# Tuning a minibinder against a bacterial DUF6036 protein

An aspartate sits on a strand of this bacterial DUF6036 domain-containing protein, where an acidic cluster meets a hydrophobic surface. A 63-residue minibinder lays its first helix across both.

Target: MPSPVAELLRDLATSLDGLDVEWYVFGAQAAIVHGAARLTADVDVTVLLPPAFSRRSLVEALAQFEPRFGDSHFLEHTRVIPVAHTATGIPVDLVLGGPGLEEAFAARAQRRIVEGVDLPVASAEDIVVMKILATRPKDLEDVAAVLSAQHASFDATYTRHTLVVLEQALGQSDLLPVFDRLWSATGGE

Starting binder: MKKYTEEEKEFIGKIASFRKIRQFLDEFRNVPEEDKEELFDKYGRFLDPDFIPSDEVIEEFRR

In silico complex, binder last:
């Protein structure tokens, strides 16, 4: 029997691939794909809607999912759309991405097999960037695991460059030192 | 007070919102149904796709 998460991911990918929109899985599921060692049912996806494509059309096209929160007015004005997979009850958080950072993540995403389902997954480097930017202890545990698992192929130069840009935007200087500490711990330079 | 171009405001706002959205998603999963509306209020503008911060708000992010 396929797992409940596999059923959810199959329905989600079938629906989103059918809409001809850019999208990708991020968060804990993407971290697991890249080597994080933890169990989760959490599913986070980013969807990049073309200008003429409404939030309402997205929600309606996801017929196997139901909004977990908000009336139609709220759902038309938010960039986070919490839904649940009707058959399994498992929550899915849809984040509406925008130009710039999320477009770059989508362009770098690669189709990967997750629970037997072919879907676009954010790259290892971009997951590390996202998790360092979020600055939570469990995110940093995921980063350490991903860096260890991906050490041979991981593009530290790209990652450092991206973190410098984010530091400049935020007026901070603490993102790159976190990456360098964790990268050095895996034997990286 | 530093002045930012519109392009700078848009970029800084998107990065700040991205950070806040990750924090929001984690909290949203863990609060009871009756508290969810307050959580949307707490994160407020960062959930608005049209949010562009003012010069003053950007300076607050950078403190």
């Amino acid at each position: 029997m396929p797992s409940p998460v596999a059923e959810l991911l199959r329905d989600l990918a079938t629906s989103l691939d059918g809409l001809d929109v850019e999208w990708y899985v991020f968060g804990a599921q993407a971290a697991i794909v890249h080597g994080a060692a933890r169990l989760t049912a959490d599913v986070d996806v980013t969807v990049l809607l073309p200008p003429a494509f409404s939030r309402r059309s997205l929600v309606e096209a996801l017929a196997q999912f139901e909004p977990r929160f908000g009336d139609s007015h709220f759902l038309e004005h938010t960039r986070v759309i919490p839904v649940a997979h009707t058959a399994t009850g498992i929550p899915v958080d849809l984040v509406l991405g925008g130009p710039g950072l999320e477009e770059a993540f989508a362009a770098r995403a690669q189709r990967r097999i997750v629970e037997g389902v072919d879907l676009p997954v954010a790259s290892a480097e971009d997951i590390v960037v996202m998790k360092i930017l979020a600055t939570r202890p469990k995110d940093l545990e995921d980063v350490a695991a991903v860096l260890s698992a991906q050490h041979a192929s991981f593009d530290a130069t790209y990652t450092r460059h991206t973190l410098v840009v984010l530091e400049q935007a935020l007026g901070q200087s603490d993102l790159l030192p976190v990456f360098d500490r964790l990268w050095s711990a895996t034997g990286g330079e | 007070m530093k002045k930012y171009t519109e392009e700078e405001k848009e970029f800084i706002g998107k990065i700040a919102s991205f950070r806040k959205i990750r924090q929001f998603l984690d909290e949203f999963r863990n609060v009871p149904e009756e508290d969810k509306e307050e959580l949307f209020d707490k994160y407020g503008r960062f959930l608005d796709p049209d949010f562009i911060p003012s010069d003053e708000v950007i300076e607050e992010f950078r403190r």

That aspartate is the target's D93, which joins D42 and D44 in salt bridges with binder R29. Every structure and binding effect described here is computed rather than measured. Each mutant is made from the current lead, the best binder so far, and compared with it.

## F to Q at position 11, L to I at position 47

With these mutations installed, the binder is predicted to be inferior. F11 rests against target A169, while Q11 finds no steady partner. I47 keeps the backbone hydrogen bond to target R79, so the lost hydrophobic contact at 11 is the likelier cause, though it is not isolated.

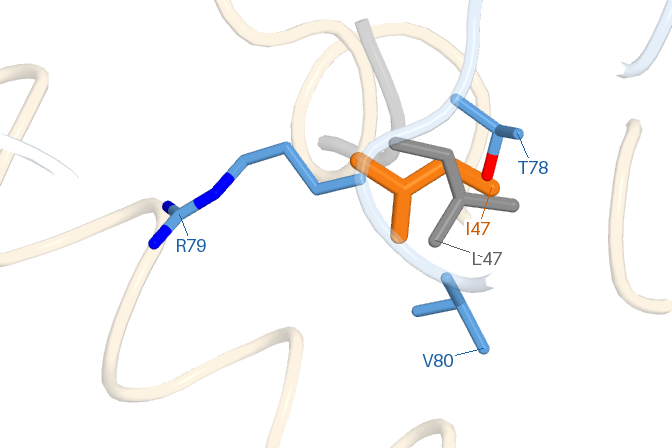
L to I at position 47 beside target T78, R79 and V80, with the old side chain gray, the new one orange and target residues blue. The close-ups each come from a single predicted structure, whose polar contacts are dashed; only those that persist from model to model count as bonds in the text.

## K to Q at position 14, F to L at position 18

When you put this pair into the binder, predicted affinity rises. K14 only grazes target P99, whereas Q14 hydrogen-bonds to the backbone of P99 and L101. L18 keeps target L133 but gives up E102, F105 and M130. New polar contacts, including a salt bridge from binder R22 to target D139, may outweigh the lost packing. Both mutations carry forward.

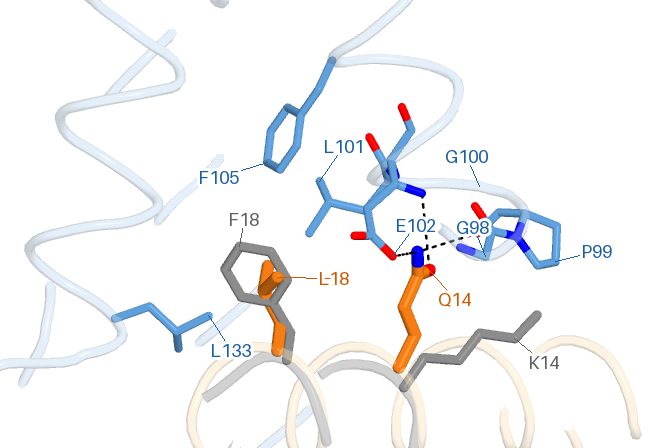
K to Q at position 14 and F to L at position 18, with target P99, L101, F105 and L133.

## R to Y at position 19, L to V at position 25

Here the mutations sharply lower predicted binding, and the mutant cannot be placed reliably. In the current lead, R19 hydrogen-bonds to target Q172 and the L133 backbone, while L25 lies against target F26 and D93. Tyrosine probably cannot reproduce those bonds, and valine may be too short.

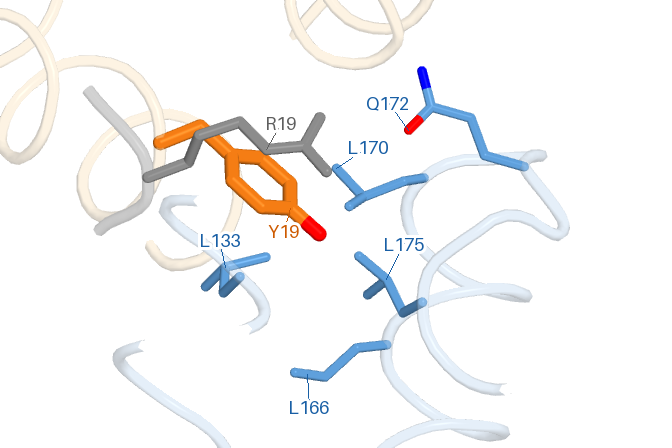
R to Y at position 19, overlaid on the current lead's pose, near target L133, L170 and Q172.

## F to Q at position 24

This mutation leaves the binder's modelled hold far looser than the current lead's. F24 sits against target V80, and with glutamine no trustworthy pose emerges. As the only change, it suggests that this spot needs hydrophobic bulk that an amide cannot supply.

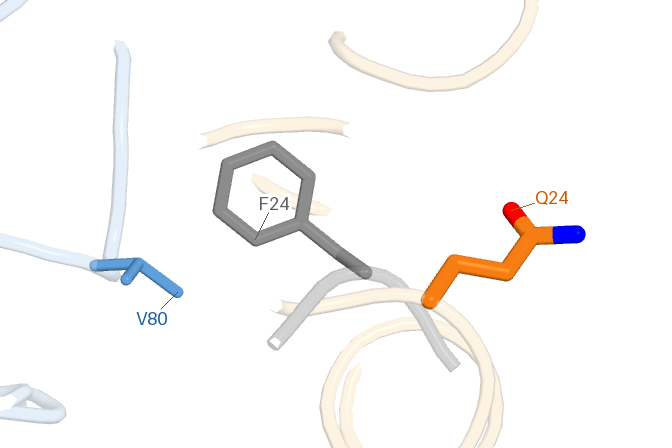
F to Q at position 24 beside target V80.

## I to F at position 15, E to V at position 37

What these mutations produce is weaker predicted binding. Like I15, F15 touches target L166 and L170, but it trades L133 for L101 and A169. Position 37 meets target F69 either way. The ring may fit less comfortably, but the contacts do not clearly explain the loss.

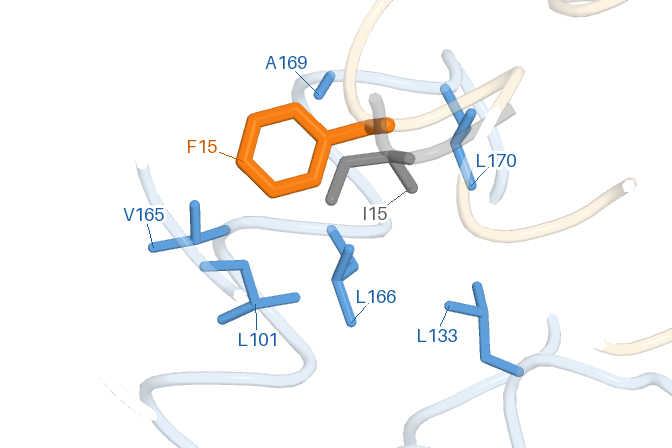
I to F at position 15 among target L101, L133, L166 and L170.

## L to R at position 25

With arginine installed, the binder is expected to be inferior. R25 gains a salt bridge to target D44 and stays against D93, but loses leucine's contact with target F26. Binder F28, K36 and E37 also let go of target F69. The new charge pair apparently does not repay the lost packing.

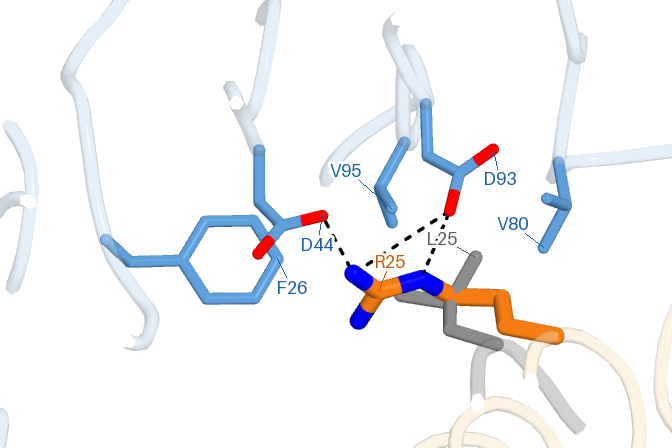
L to R at position 25 near target F26, D44 and D93.

## F to E at position 24, R to H at position 29

When you put these into the binder, computed affinity falls steeply, leaving no dependable pose. Glutamate brings a charge where F24 meets target V80. Histidine, short and mostly neutral, is unlikely to replace R29's salt bridges to the target's aspartates. Either could do the damage.

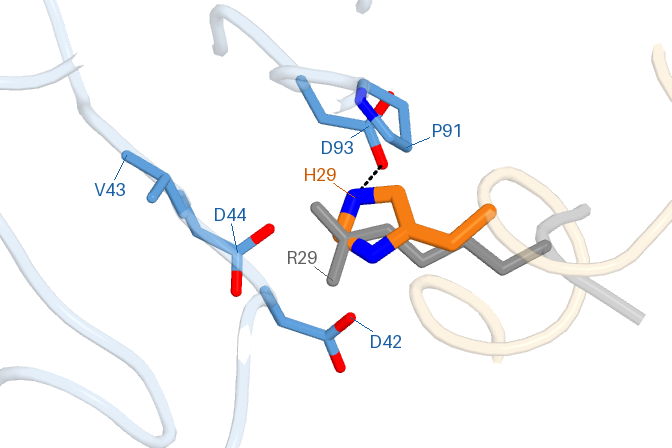
R to H at position 29 near target D42, D44 and D93.

## F to D at position 40

Here aspartate raises predicted binding. F40 touches target F69, F74 and P82, while D40 keeps only F74, and other binder contacts with target F69 vanish too. However, binder F24 now reaches target F74 and L75, and binder Q23 hydrogen-bonds to the backbone of target A134. Removing the ring may let the first helix settle better. This mutant becomes the current lead.

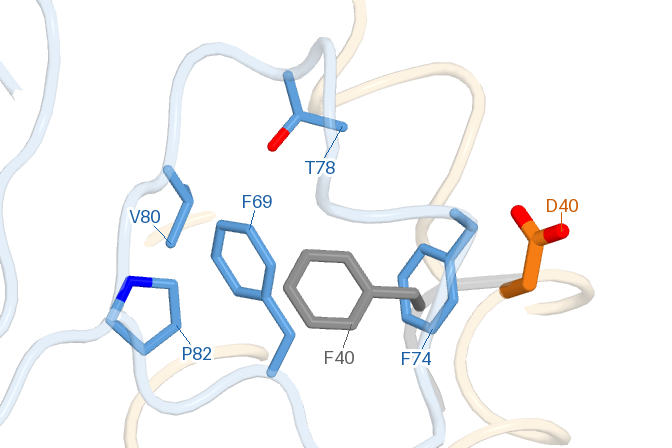
F to D at position 40 beside target F69, F74 and P82.

## Q to H at position 23

Histidine leaves the modelled hold about as it was. It keeps the hydrogen bond to target A134 and adds contact with R136, but binder D26 and P49 lose packing against target R136 and R79, respectively. The changes may cancel, and the current lead keeps Q23.

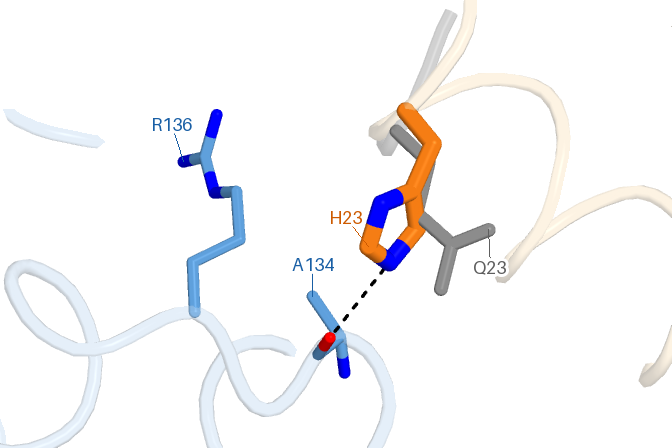
Q to H at position 23 beside target A134 and R136.

## I to R at position 21, E to V at position 27

What this pair produces is far weaker predicted binding, with the binder's placement uncertain. I21 nestles against target R79, V80 and V95, whereas E27 has no steady partner. The likelier problem is arginine's charge landing on a hydrophobic patch beside another arginine.

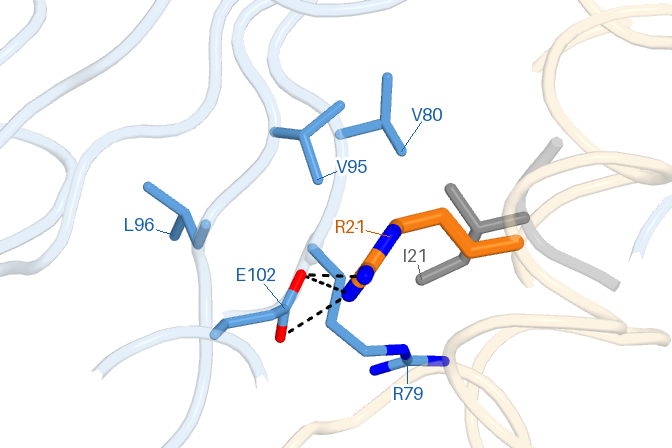
I to R at position 21 near target R79, V80 and V95.

## F to Y at position 11, F to E at position 24

With both installed, the binder is predicted to be far inferior and has no reliable pose. In the current lead, F11 covers target V165 and A169, and F24 covers target F74, L75 and V80. Another polar replacement at 24 could explain the whole drop, so tyrosine's effect remains unknown.

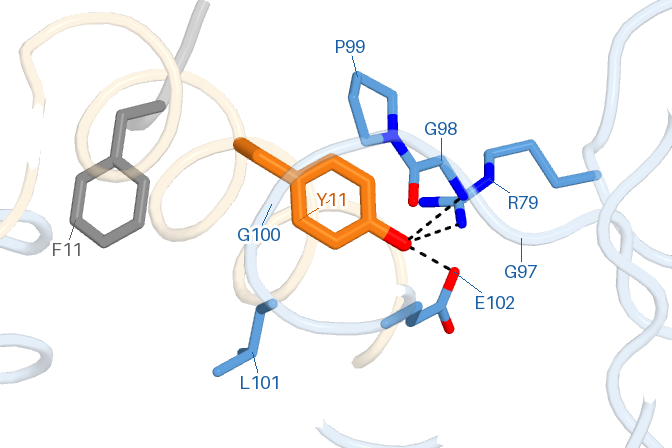
F to Y at position 11, shown with target R79, P99, L101 and E102.

## F to L at position 28, R to Y at position 29

When you put these into the binder, predicted affinity falls a long way. L28 keeps target P82 but swaps L75 for F69. Y29 touches target R68 and hydrogen-bonds to D93, giving up arginine's salt bridges. A neutral ring probably suits the acidic cluster poorly, though the smaller residue at 28 may contribute.

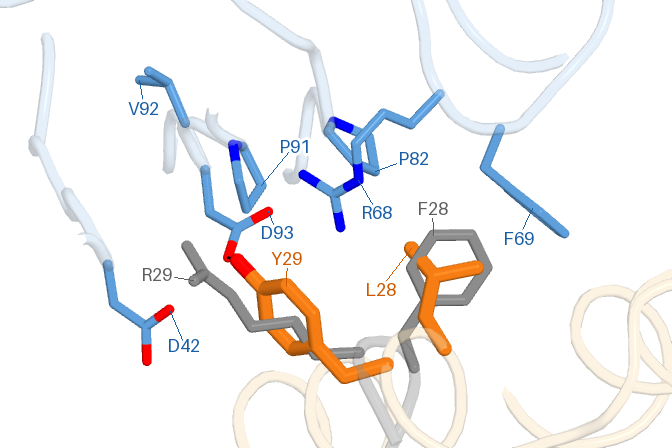
F to L at position 28 and R to Y at position 29, with target D42, R68, F69, P82 and D93.

## I to V at position 15, R to L at position 22

Here the mutations raise predicted binding. V15 keeps target L166, A169 and L170 while releasing L133. R22 forms a salt bridge with target D139 but sits near the like-charged K131. L22 sheds both interactions, keeps target F26 and A134, and adds M130. Leucine plausibly suits this greasy spot better, but the credit belongs to the pair, and both enter the current lead.

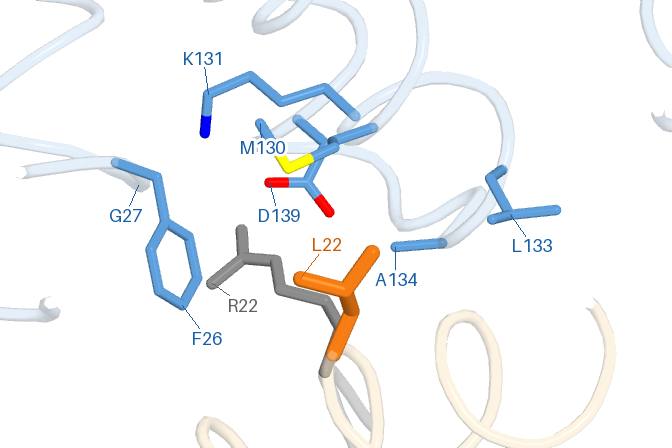
R to L at position 22 among target F26, M130, K131, A134 and D139.

## A to P at position 16, F to M at position 28

These mutations leave the computed hold much looser. P16 makes fuller contact with target L170 than alanine does, but proline tends to disrupt helices, and binder I12 loses target A169. M28 keeps target P82 while losing S72 and L75. Both helix strain and thinner packing could contribute.

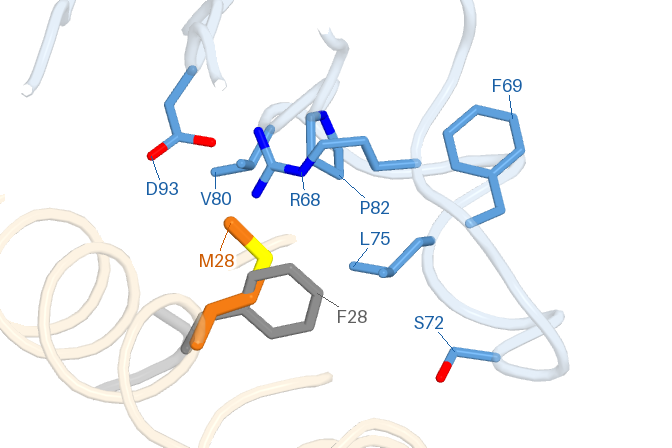
F to M at position 28 near target S72, L75 and P82.

## N to L at position 30, E to F at position 33

What these changes produce is much weaker predicted binding. N30 brushes target K138, while L30 has no steady contact. E33 hydrogen-bonds to the backbone of target D71, whereas F33 only skims target R68 and F69. Binder F24 also loses target F74 and L75, so the cost may spread beyond the mutated sites.

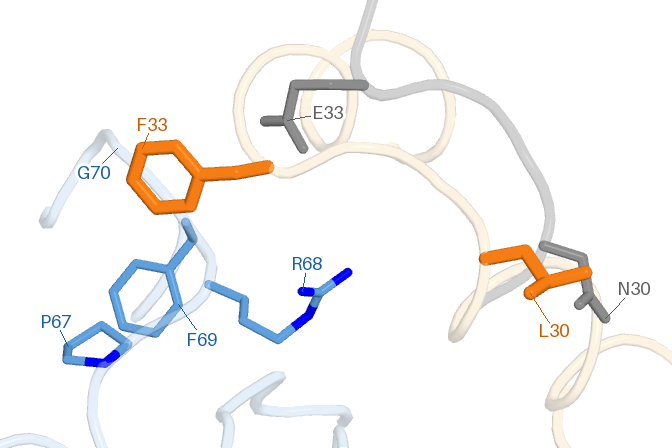
N to L at position 30 and E to F at position 33, with the old binder overlaid on the new pose, near target R68 and F69.

## What this target wants

The best design combines K to Q at position 14, I to V at 15, F to L at 18, R to L at 22 and F to D at 40. It is predicted to bind far better than the start, with a confidently modelled interface.

Final binder: MKKYTEEEKEFIGQVASLRKILQFLDEFRNVPEEDKEELDDKYGRFLDPDFIPSDEVIEEFRR

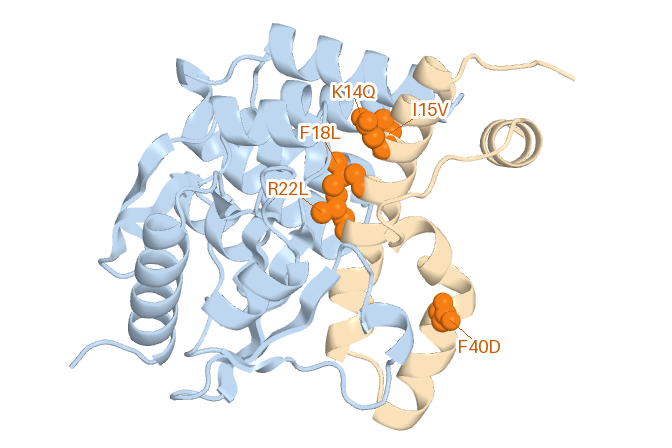
The final complex, with the target pale blue, the binder pale orange and side chains that differ from the start as orange spheres.

The predictions favor a hydrophobic face along the binder's first helix. Aliphatic V15, L18, I21, L22 and L25 cover the target from L170 through L133 and F26 to V80, flanked by aromatic rings at binder positions 11, 24 and 28. The evidence is most direct for F24 and L25, each mutated alone.

They also favor polar groups with specific partners: binder R29 at the aspartate cluster, R19 at target L133 and Q172, and a hydrogen-bond donor at position 23. At binder position 40, the smaller aspartate is preferred to phenylalanine.

The predictions argue against polar residues at 24 and arginine at 25. Less certainly, since these mutations come in pairs, they disfavor arginine at 21, proline at 16, losing the rings at 11 or 28, replacing R19 or R29, and hydrophobic residues at 30 and 33, where they find little to rest against.